# Side-chain edits in a nanobody against mouse endonuclease V

The target was mouse endonuclease V (UniProt Q8C9A2).

Target sequence: PPEETLSLWKGEQARLKARVVDRDTEAWQRDPSFSGLQKVGGVDVSFVKGDSVRACASLVVLSYPELKVVYEDSRMVGLKAPYVSGFLAFREVPFLVELVQRLQEKEPDLMPQVVLVDGNGVLHQRGFGVACHLGVLTELPCIGVAKKLLQVDGLENNALHKEKIVLLQAGGDTFPLIGSSGTVLGMALRSHDHSTKPLYVSVGHRISLEVAVRLTHHCCRFRIPEPIRQADIRSREYI

Starting nanobody, numbered sequentially along the chain: QVQLQESGGGLVQAGGSLRLSCTTSGFTFSSYHFSWFRQAPGEEREFVGEISSSGDTIRYADSVKGRFTISRDNAKNTFYLQMNSLKTEDTAVYYCARDTTTFSGWGNDYWFDPWGQGTQVTVSS

Here is the predicted structure of the unmutated complex.
């Protein structure tokens, strides 16, 4: 993509990053049992194999703590922005915002109180991943849940990292992702007793890292949290 | 009882060197990863570096790369921080910590357990 486009995107990330709130803002977040949390959202964008333009974007809302789908909306979309590492959200977030807007119009009582996003939050090259981007634009609490370690700020998937993964023995076990800057960027989470590959959880918006990790774990009946898993299933059914 | 104890701190002129030691007891030293942190007055503890249980993988904070070296000696149940080319900005209390395998609780006091008591390093200009 043109240099002018990348410069504009970096500027937009910096401007929006100033709006990120990385602390708990909702009463349910401060309750040890998440009393008051009834609706958890999940989003996904899945691409047509061999097609750089066509994708399906999905939003699901699940009841909490039952984790049953109570709302779903899936749409085929045409991607216009090119893929650029560190700028993936510019391809996807507009469609996810649209899905949230459609929910507000169609079933406002089903609006989720938090959204789990397949991708990173503050664990990002510029501290502003897709979960941050969606969260700021919708003002919903958002959690980034990535399946692979993004190797930024001195974080590497090296022997030391793999040894820490081996030390995670039970579902709910974590270790902190401390960058070379000294910042805790997220947590590696063993999401399920039988899953040896961790998830990488980071703050998106309007949530503390501690709450983000605990909720993500509570949403996992499998390695992948149920809201994200159900959104992915719906997207793949469309394509 | 599980213990870590730092030693080797002191006053040194800028450009000088110091070697810190963290002597451990009460657990199987070779089974654990270890970390060094430091804390300047009025600041939060800052990550300095980390060494794997085997000693083969070592990671450093950007502020100390190329100047500090972490090593371990499994026979002596001790790990070290060699600090070279010291700057006044390196003035801090230095702490050693064991990376925990217990994941109850939140924050550095749970992710690293136990911590040493700290040793003062003062770098004068």
């Amino acid at each position: 993509p043109p240099e002018e486009t990348l410069s504009l995107w970096k500027g937009e990330q910096a401007r929006l990053k100033a709006r990120v709130v990385d602390r708990d803002t909702e009463a349910w977040q401060r309750d040890p049992s998440f009393s008051g949390l009834q609706k958890v959202g999940g989003v996904d964008v899945s691409f047509v194999k061999g097609d750089s333009v066509r994708a399906c974007a999905s939003l699901v809302v699940l009841s909490y703590p039952e984790l049953k789908v109570v709302y779903e909306d899936s749409r085929m979309v045409g991607l216009k922005a090119p893929y650029v590492s560190g700028f993936l959200a510019f391809r996807e977030v507009p469609f996810l915002v649209e899905l949230v807007q459609r929910l507000q119009e169609k079933e406002p009582d089903l609006m989720p109180q938090v959204v789990l996003v397949d991708g990173n939050g503050v664990l990002h090259q510029r501290g502003f991943g897709v979960a941050c981007h969606l969260g700021v634009l919708t003002e919903l609490p958002c959690i980034g849940v990535a399946k692979k370690l993004l190797q930024v700020d001195g974080l590497e998937n090296n022997a030391l990292h793999k040894e820490k993964i081996v030390l995670l023995q039970a579902g709910g076990d974590t270790f902190p992702l401390i960058g070379s800057s000294g910042t805790v960027l997220g947590m590696a989470l063993r999401s399920h007793d039988h899953s040896t590959k961790p998830l990488y959880v980071s703050v998106g918006h309007r949530i503390s890292l501690e709450v983000a990790v605990r909720l993500t774990h509570h949403c996992c009946r499998f390695r992948i949290p149920e809201p994200i898993r159900q959104a992915d299933i719906r997207s793949r059914e469309y394509i | 009882q599980v213990q870590l104890q730092e030693s080797g701190g002191g006053l040194v002129q800028a450009g000088g060197s110091l070697r810190l030691s963290c002597t451990t007891s009460g657990f199987t030293f070779s089974s654990y990863h270890f970390s060094w942190f430091r804390q300047a007055p009025g600041e939060e503890r800052e990550f300095v570096g980390e060494i794997s249980s085997s000693g083969d993988t070592i990671r450093y904070a950007d502020s100390v790369k190329g100047r500090f070296t972490i090593s371990r000696d499994n026979a002596k149940n001790t790990f070290y921080l060699q600090m070279n080319s010291l700057k006044t900005e390196d003035t801090a209390v230095y702490y050693c910590a064991r990376d925990t395998t217990t994941f109850s609780g939140w924050g550095n006091d749970y992710w690293f357990d136990p911590w040493g008591q700290g040793t003062q390093v003062t770098v004068s200009s």

All structures and binding outcomes here were predicted by computation, and none was measured in an experiment.

1. The edit F112L changed a binder CDR3 residue whose ring had rested on target I178. The variant was predicted to bind far worse than the starting design, which was retained. No reliable binding arrangement emerged, so the contacts of leucine were unknown. Possibly the smaller side chain could not cover I178 as the ring had.

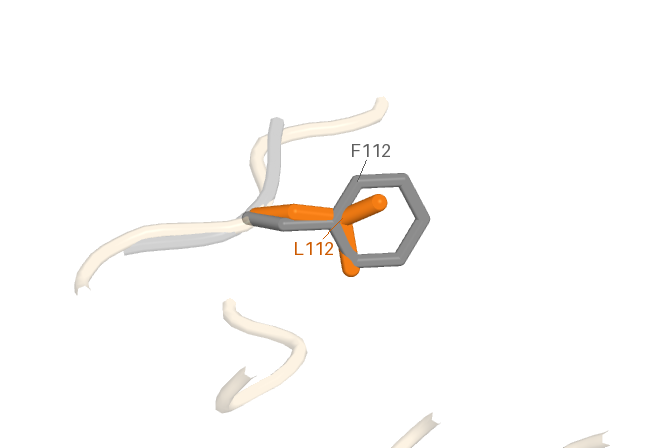
F112L, with the old side chain in gray and the new in orange; target residues, blue in the close-ups, are too distant to appear here. Each close-up shows one of several predicted models, with close polar atoms joined by dashes; the text goes by what most predictions agree on, which may be fewer bonds.

2. W106M/F112M replaced two CDR3 aromatics with flexible methionines. Binder W106 had lain against target M187, L209, E210 and V213, and F112 against target I178. The prediction for this variant was much weaker binding, and it was dropped. It could not be placed on the target with confidence. Losing two broad nonpolar surfaces was a plausible cause, although their effects could not be separated.

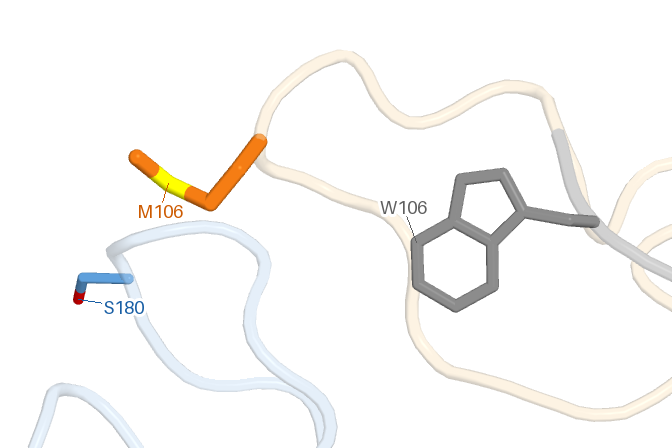
W106M, shown with target S180.

3. T57K put a long, positive side chain in CDR2, where threonine had touched target L160. Against the best design so far, the variant lost heavily on predicted affinity, so T57 stayed. The modelled complex was too uncertain to interpret, but lysine may have suited the nonpolar L160 less well than compact threonine did.

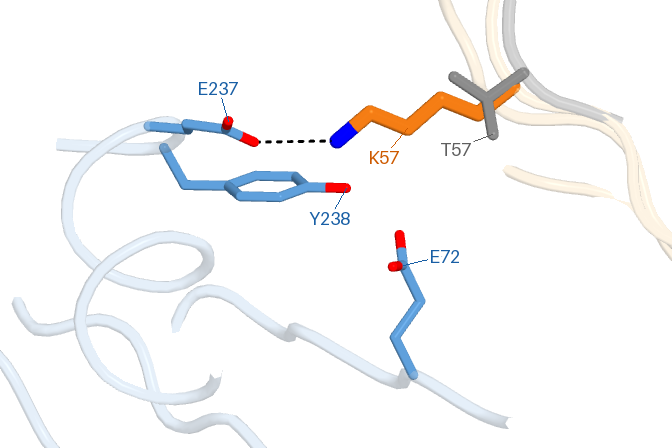
T57K, shown with target E72, E237 and Y238.

4. T101F enlarged a CDR3 residue that had contacted target L167. In the predictions, this variant probably performed worse than the best design so far, and it was not kept. The ring reached target K164 and F175 as well as L167. Elsewhere, binder F103 replaced W106 against target V213, and binder H33 lost target L160. The added bulk may have won its contacts by disturbing existing ones.

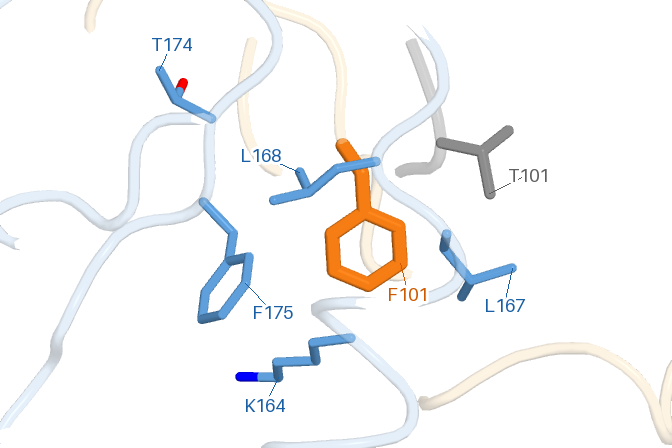
T101F, shown with target K164, L167, L168, T174 and F175.

5. H33S shrank a CDR1 residue that had pressed against L160, E163 and K164 on a target helix. The variant was predicted to bind far better and became the best design so far. Serine only grazed those residues, but binder S53 gained a backbone hydrogen bond to target E163, and binder R59 settled against target L160. Histidine had perhaps crowded the helix and kept CDR2 from fitting closely. A residue in contact is not necessarily a residue that helps.

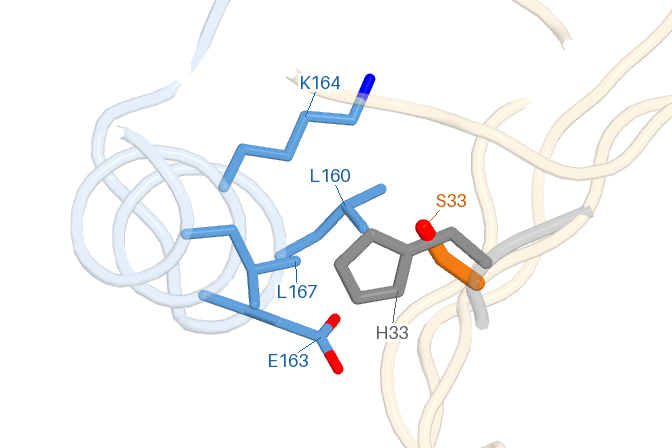
H33S, shown with target L160, E163, K164 and L167.

6. W106Y put a smaller aromatic in place of the CDR3 tryptophan that had covered target M187, L209, E210 and V213. Here the computed result was far weaker binding, and tryptophan stayed. Tyrosine kept the other partners but lost V213. Binder F103 gained contacts with target L168 and T174, while binder R59 left target L160. This largely nonpolar patch seemed to need the reach of tryptophan's fused rings.

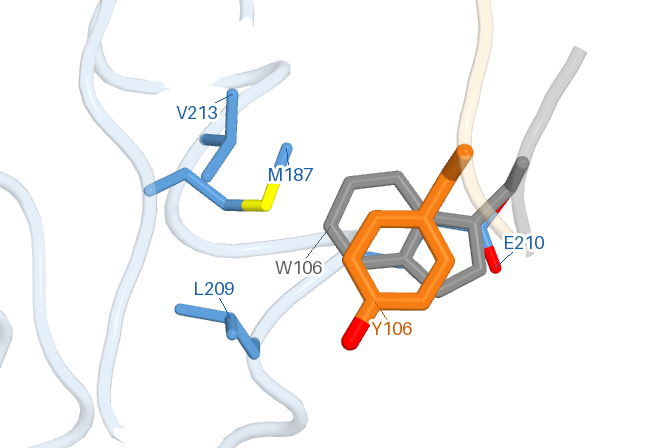
W106Y, shown with target M187, L209, E210 and V213.

7. E50V removed a CDR2 glutamate that had touched target L160 and formed a salt bridge with target K164. On predicted affinity, the variant lost to the best design so far by a wide margin and was discarded. No dependable model of its complex resulted. Valine could not pair with the lysine's positive charge, which was a likely reason for the loss.

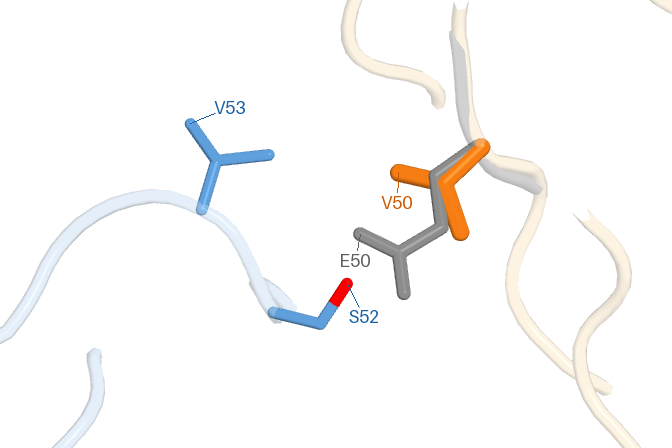
E50V, shown with target S52 and V53.

8. F103S exchanged a CDR3 ring that had leaned on target D173 for a small polar side chain. The variant was predicted to perform better than the best design so far, and the edit was carried forward with H33S. Serine touched target G172 and made a backbone hydrogen bond to D173, although the salt bridge between binder D99 and target K164 disappeared. A small polar residue may have fitted this acidic stretch of strand better than a bulky hydrophobic one.

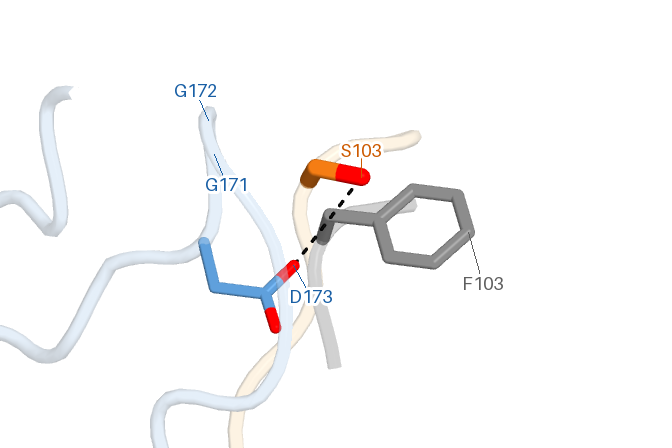
F103S, shown with target G171, G172 and D173.

9. T101V/N108Y changed two CDR3 positions. Binder T101 had hydrogen-bonded to the backbone of target L167 and nestled among L167, L168, T174 and F175, whereas binder N108 had no lasting target contact. The variant was predicted to bind about equally well and was not adopted. Valine lost the hydrogen bond, kept the packing and added target D173, while tyrosine only brushed target I178, G182 and V184. Valine's similar shape may have sufficed, or the two edits may have offset each other.

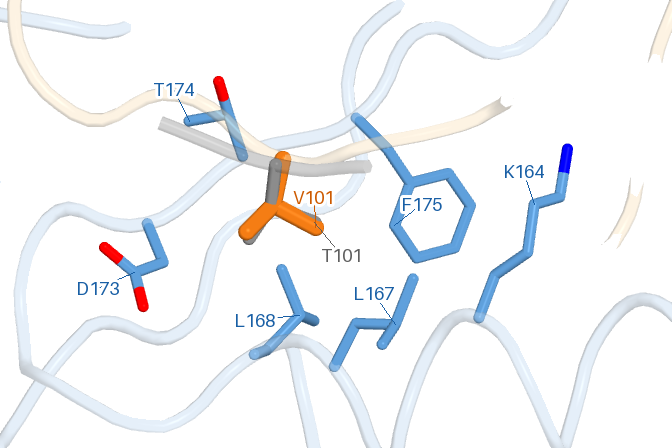
T101V, shown with target K164, L167, L168, D173, T174 and F175.

10. W111S removed the CDR3 rings that had rested on target P176 and M187. The modelled outcome was much poorer binding, so W111 remained. Serine hydrogen-bonded to the backbone of target T174 and touched F175. Among other shifts, binder W106 lost target M187 and L209, and binder T101 lost its hydrogen bond to target L167. W111 therefore appeared both to cover nonpolar surface and to hold the rest of its loop in position.

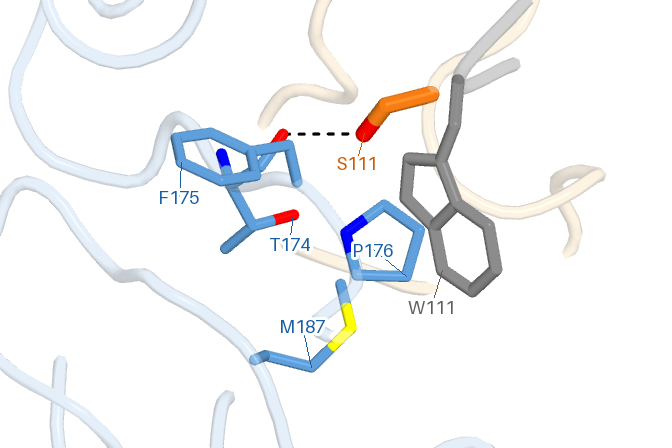
W111S, shown with target T174, F175, P176 and M187.

11. T102Y/W111F enlarged one CDR3 residue and shrank another. Binder T102 had made a backbone hydrogen bond to target T174, and W111 had covered target P176 and M187. Against the best design so far, the variant lost badly on predicted affinity and was set aside. Its position on the target was uncertain, so contacts could not explain the result, and neither edit could be blamed alone.

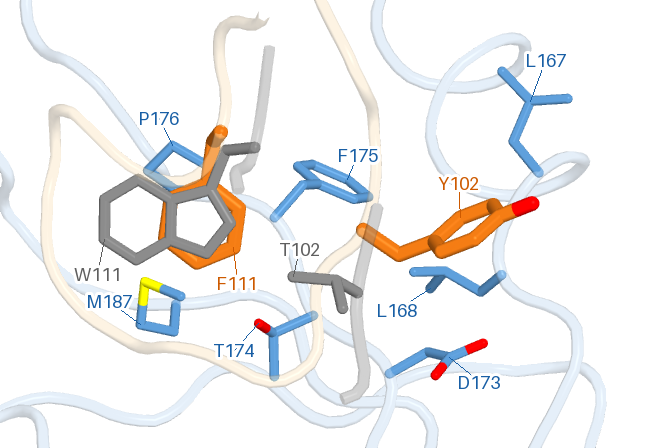
T102Y/W111F, shown with target L167, L168, D173, T174, F175, P176 and M187.

12. S54K added a positive charge at a CDR2 position that had made no consistent contact with the target. The variant performed slightly better in the predictions and became the best design so far. Lysine found no regular partner either, so the contacts did not explain this small gain.

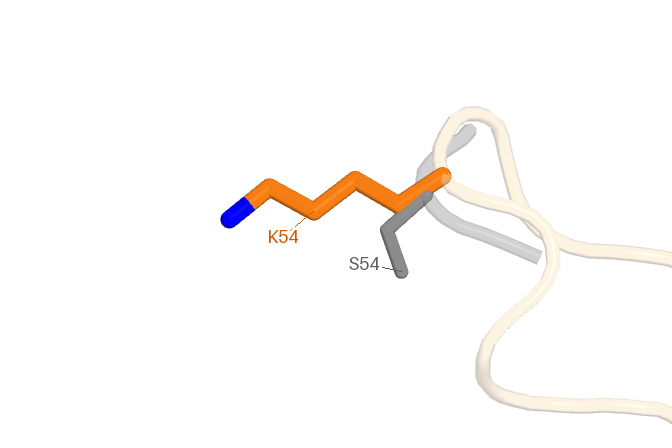
S54K, with no target residue near enough to be drawn.

13. R59D/W111M reversed a charge in CDR2 and removed an aromatic from CDR3. Binder R59 had touched target L160 and hydrogen-bonded to the backbone of I178, close to the similarly charged K164. Binder W111 had contacted target P176, V184 and M187. The variant was predicted to bind far worse and was dropped. No trustworthy complex was obtained. Any relief of charge repulsion may have been outweighed by losing arginine's contacts, tryptophan's packing or both.

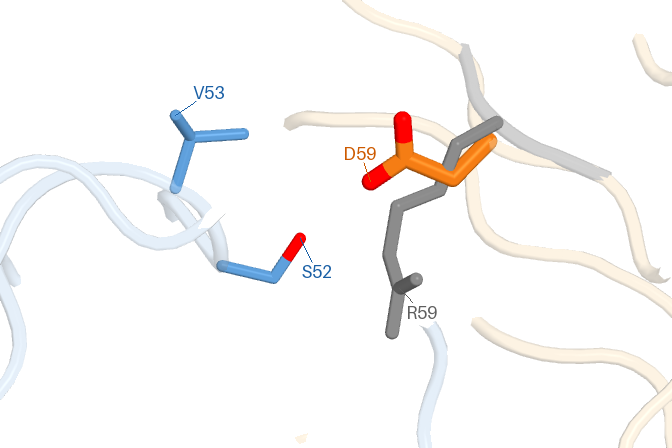
R59D, shown with target S52 and V53.

14. W106L substituted a branched aliphatic side chain for the CDR3 tryptophan that had spanned target M187, L209, E210 and V213. For this variant the prediction was far weaker binding, and the edit was not kept. Leucine touched only target T174 and E210, and binder T101 lost its packing against target T174 and F175. New hydrogen bonds elsewhere in CDR3 apparently did not compensate. As with tyrosine, the replacement seemed too small for the patch.

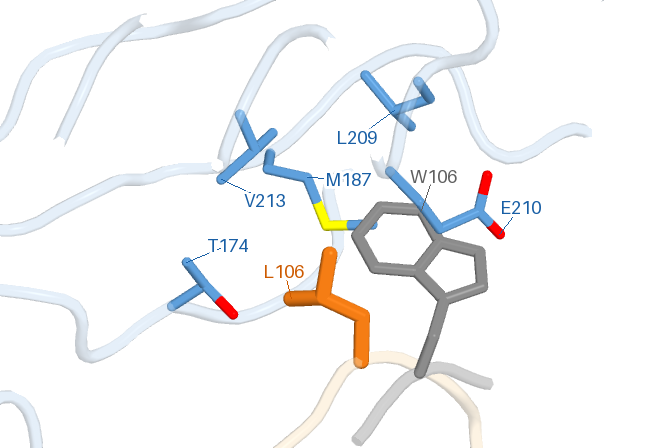
W106L, shown with target T174, M187, L209, E210 and V213.

The best design overall was H33S/S54K/F103S. It was predicted to bind far better than the starting nanobody, and its interface was modelled with confidence.

Final sequence: QVQLQESGGGLVQAGGSLRLSCTTSGFTFSSYSFSWFRQAPGEEREFVGEISSKGDTIRYADSVKGRFTISRDNAKNTFYLQMNSLKTEDTAVYYCARDTTTSSGWGNDYWFDPWGQGTQVTVSS

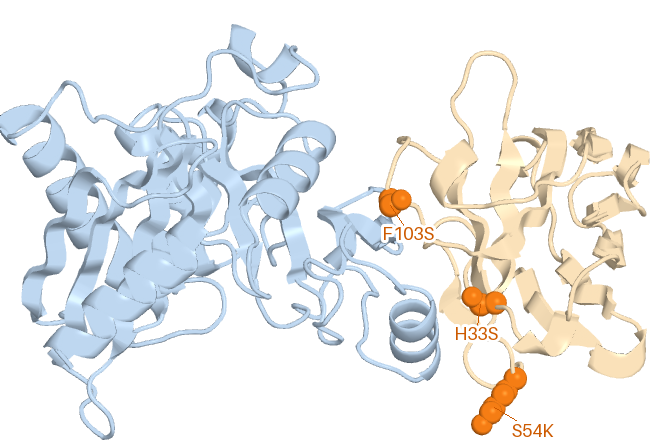
The whole final complex, with the target in pale blue, the binder in pale orange and the side chains of H33S/S54K/F103S as orange spheres.

Against this target, the predictions favored large CDR3 aromatics over the mostly nonpolar surfaces: binder W106 on target M187, L209, E210 and V213, W111 on target P176, V184 and M187, and F112 on target P176 and I178. Every variant that shrank one of them was predicted to bind far worse. In CDR2, they favored acidic E50 opposite target K164 and compact T57 beside target L160. Binder R59 also bonded to the backbone of target I178, but it was never edited alone.

Elsewhere, the predictions mostly favored small side chains: serine at binder position 33 facing the target helix, serine at 103 beside target D173, and probably a threonine-sized residue at 101. Lysine at binder position 54 added a slight, unexplained predicted benefit. By the same predictions, the things to avoid were bulky rings at 33 and 103 (and probably 101), lysine at 57, loss of the acid at 50, and smaller replacements at 106, 111 or 112.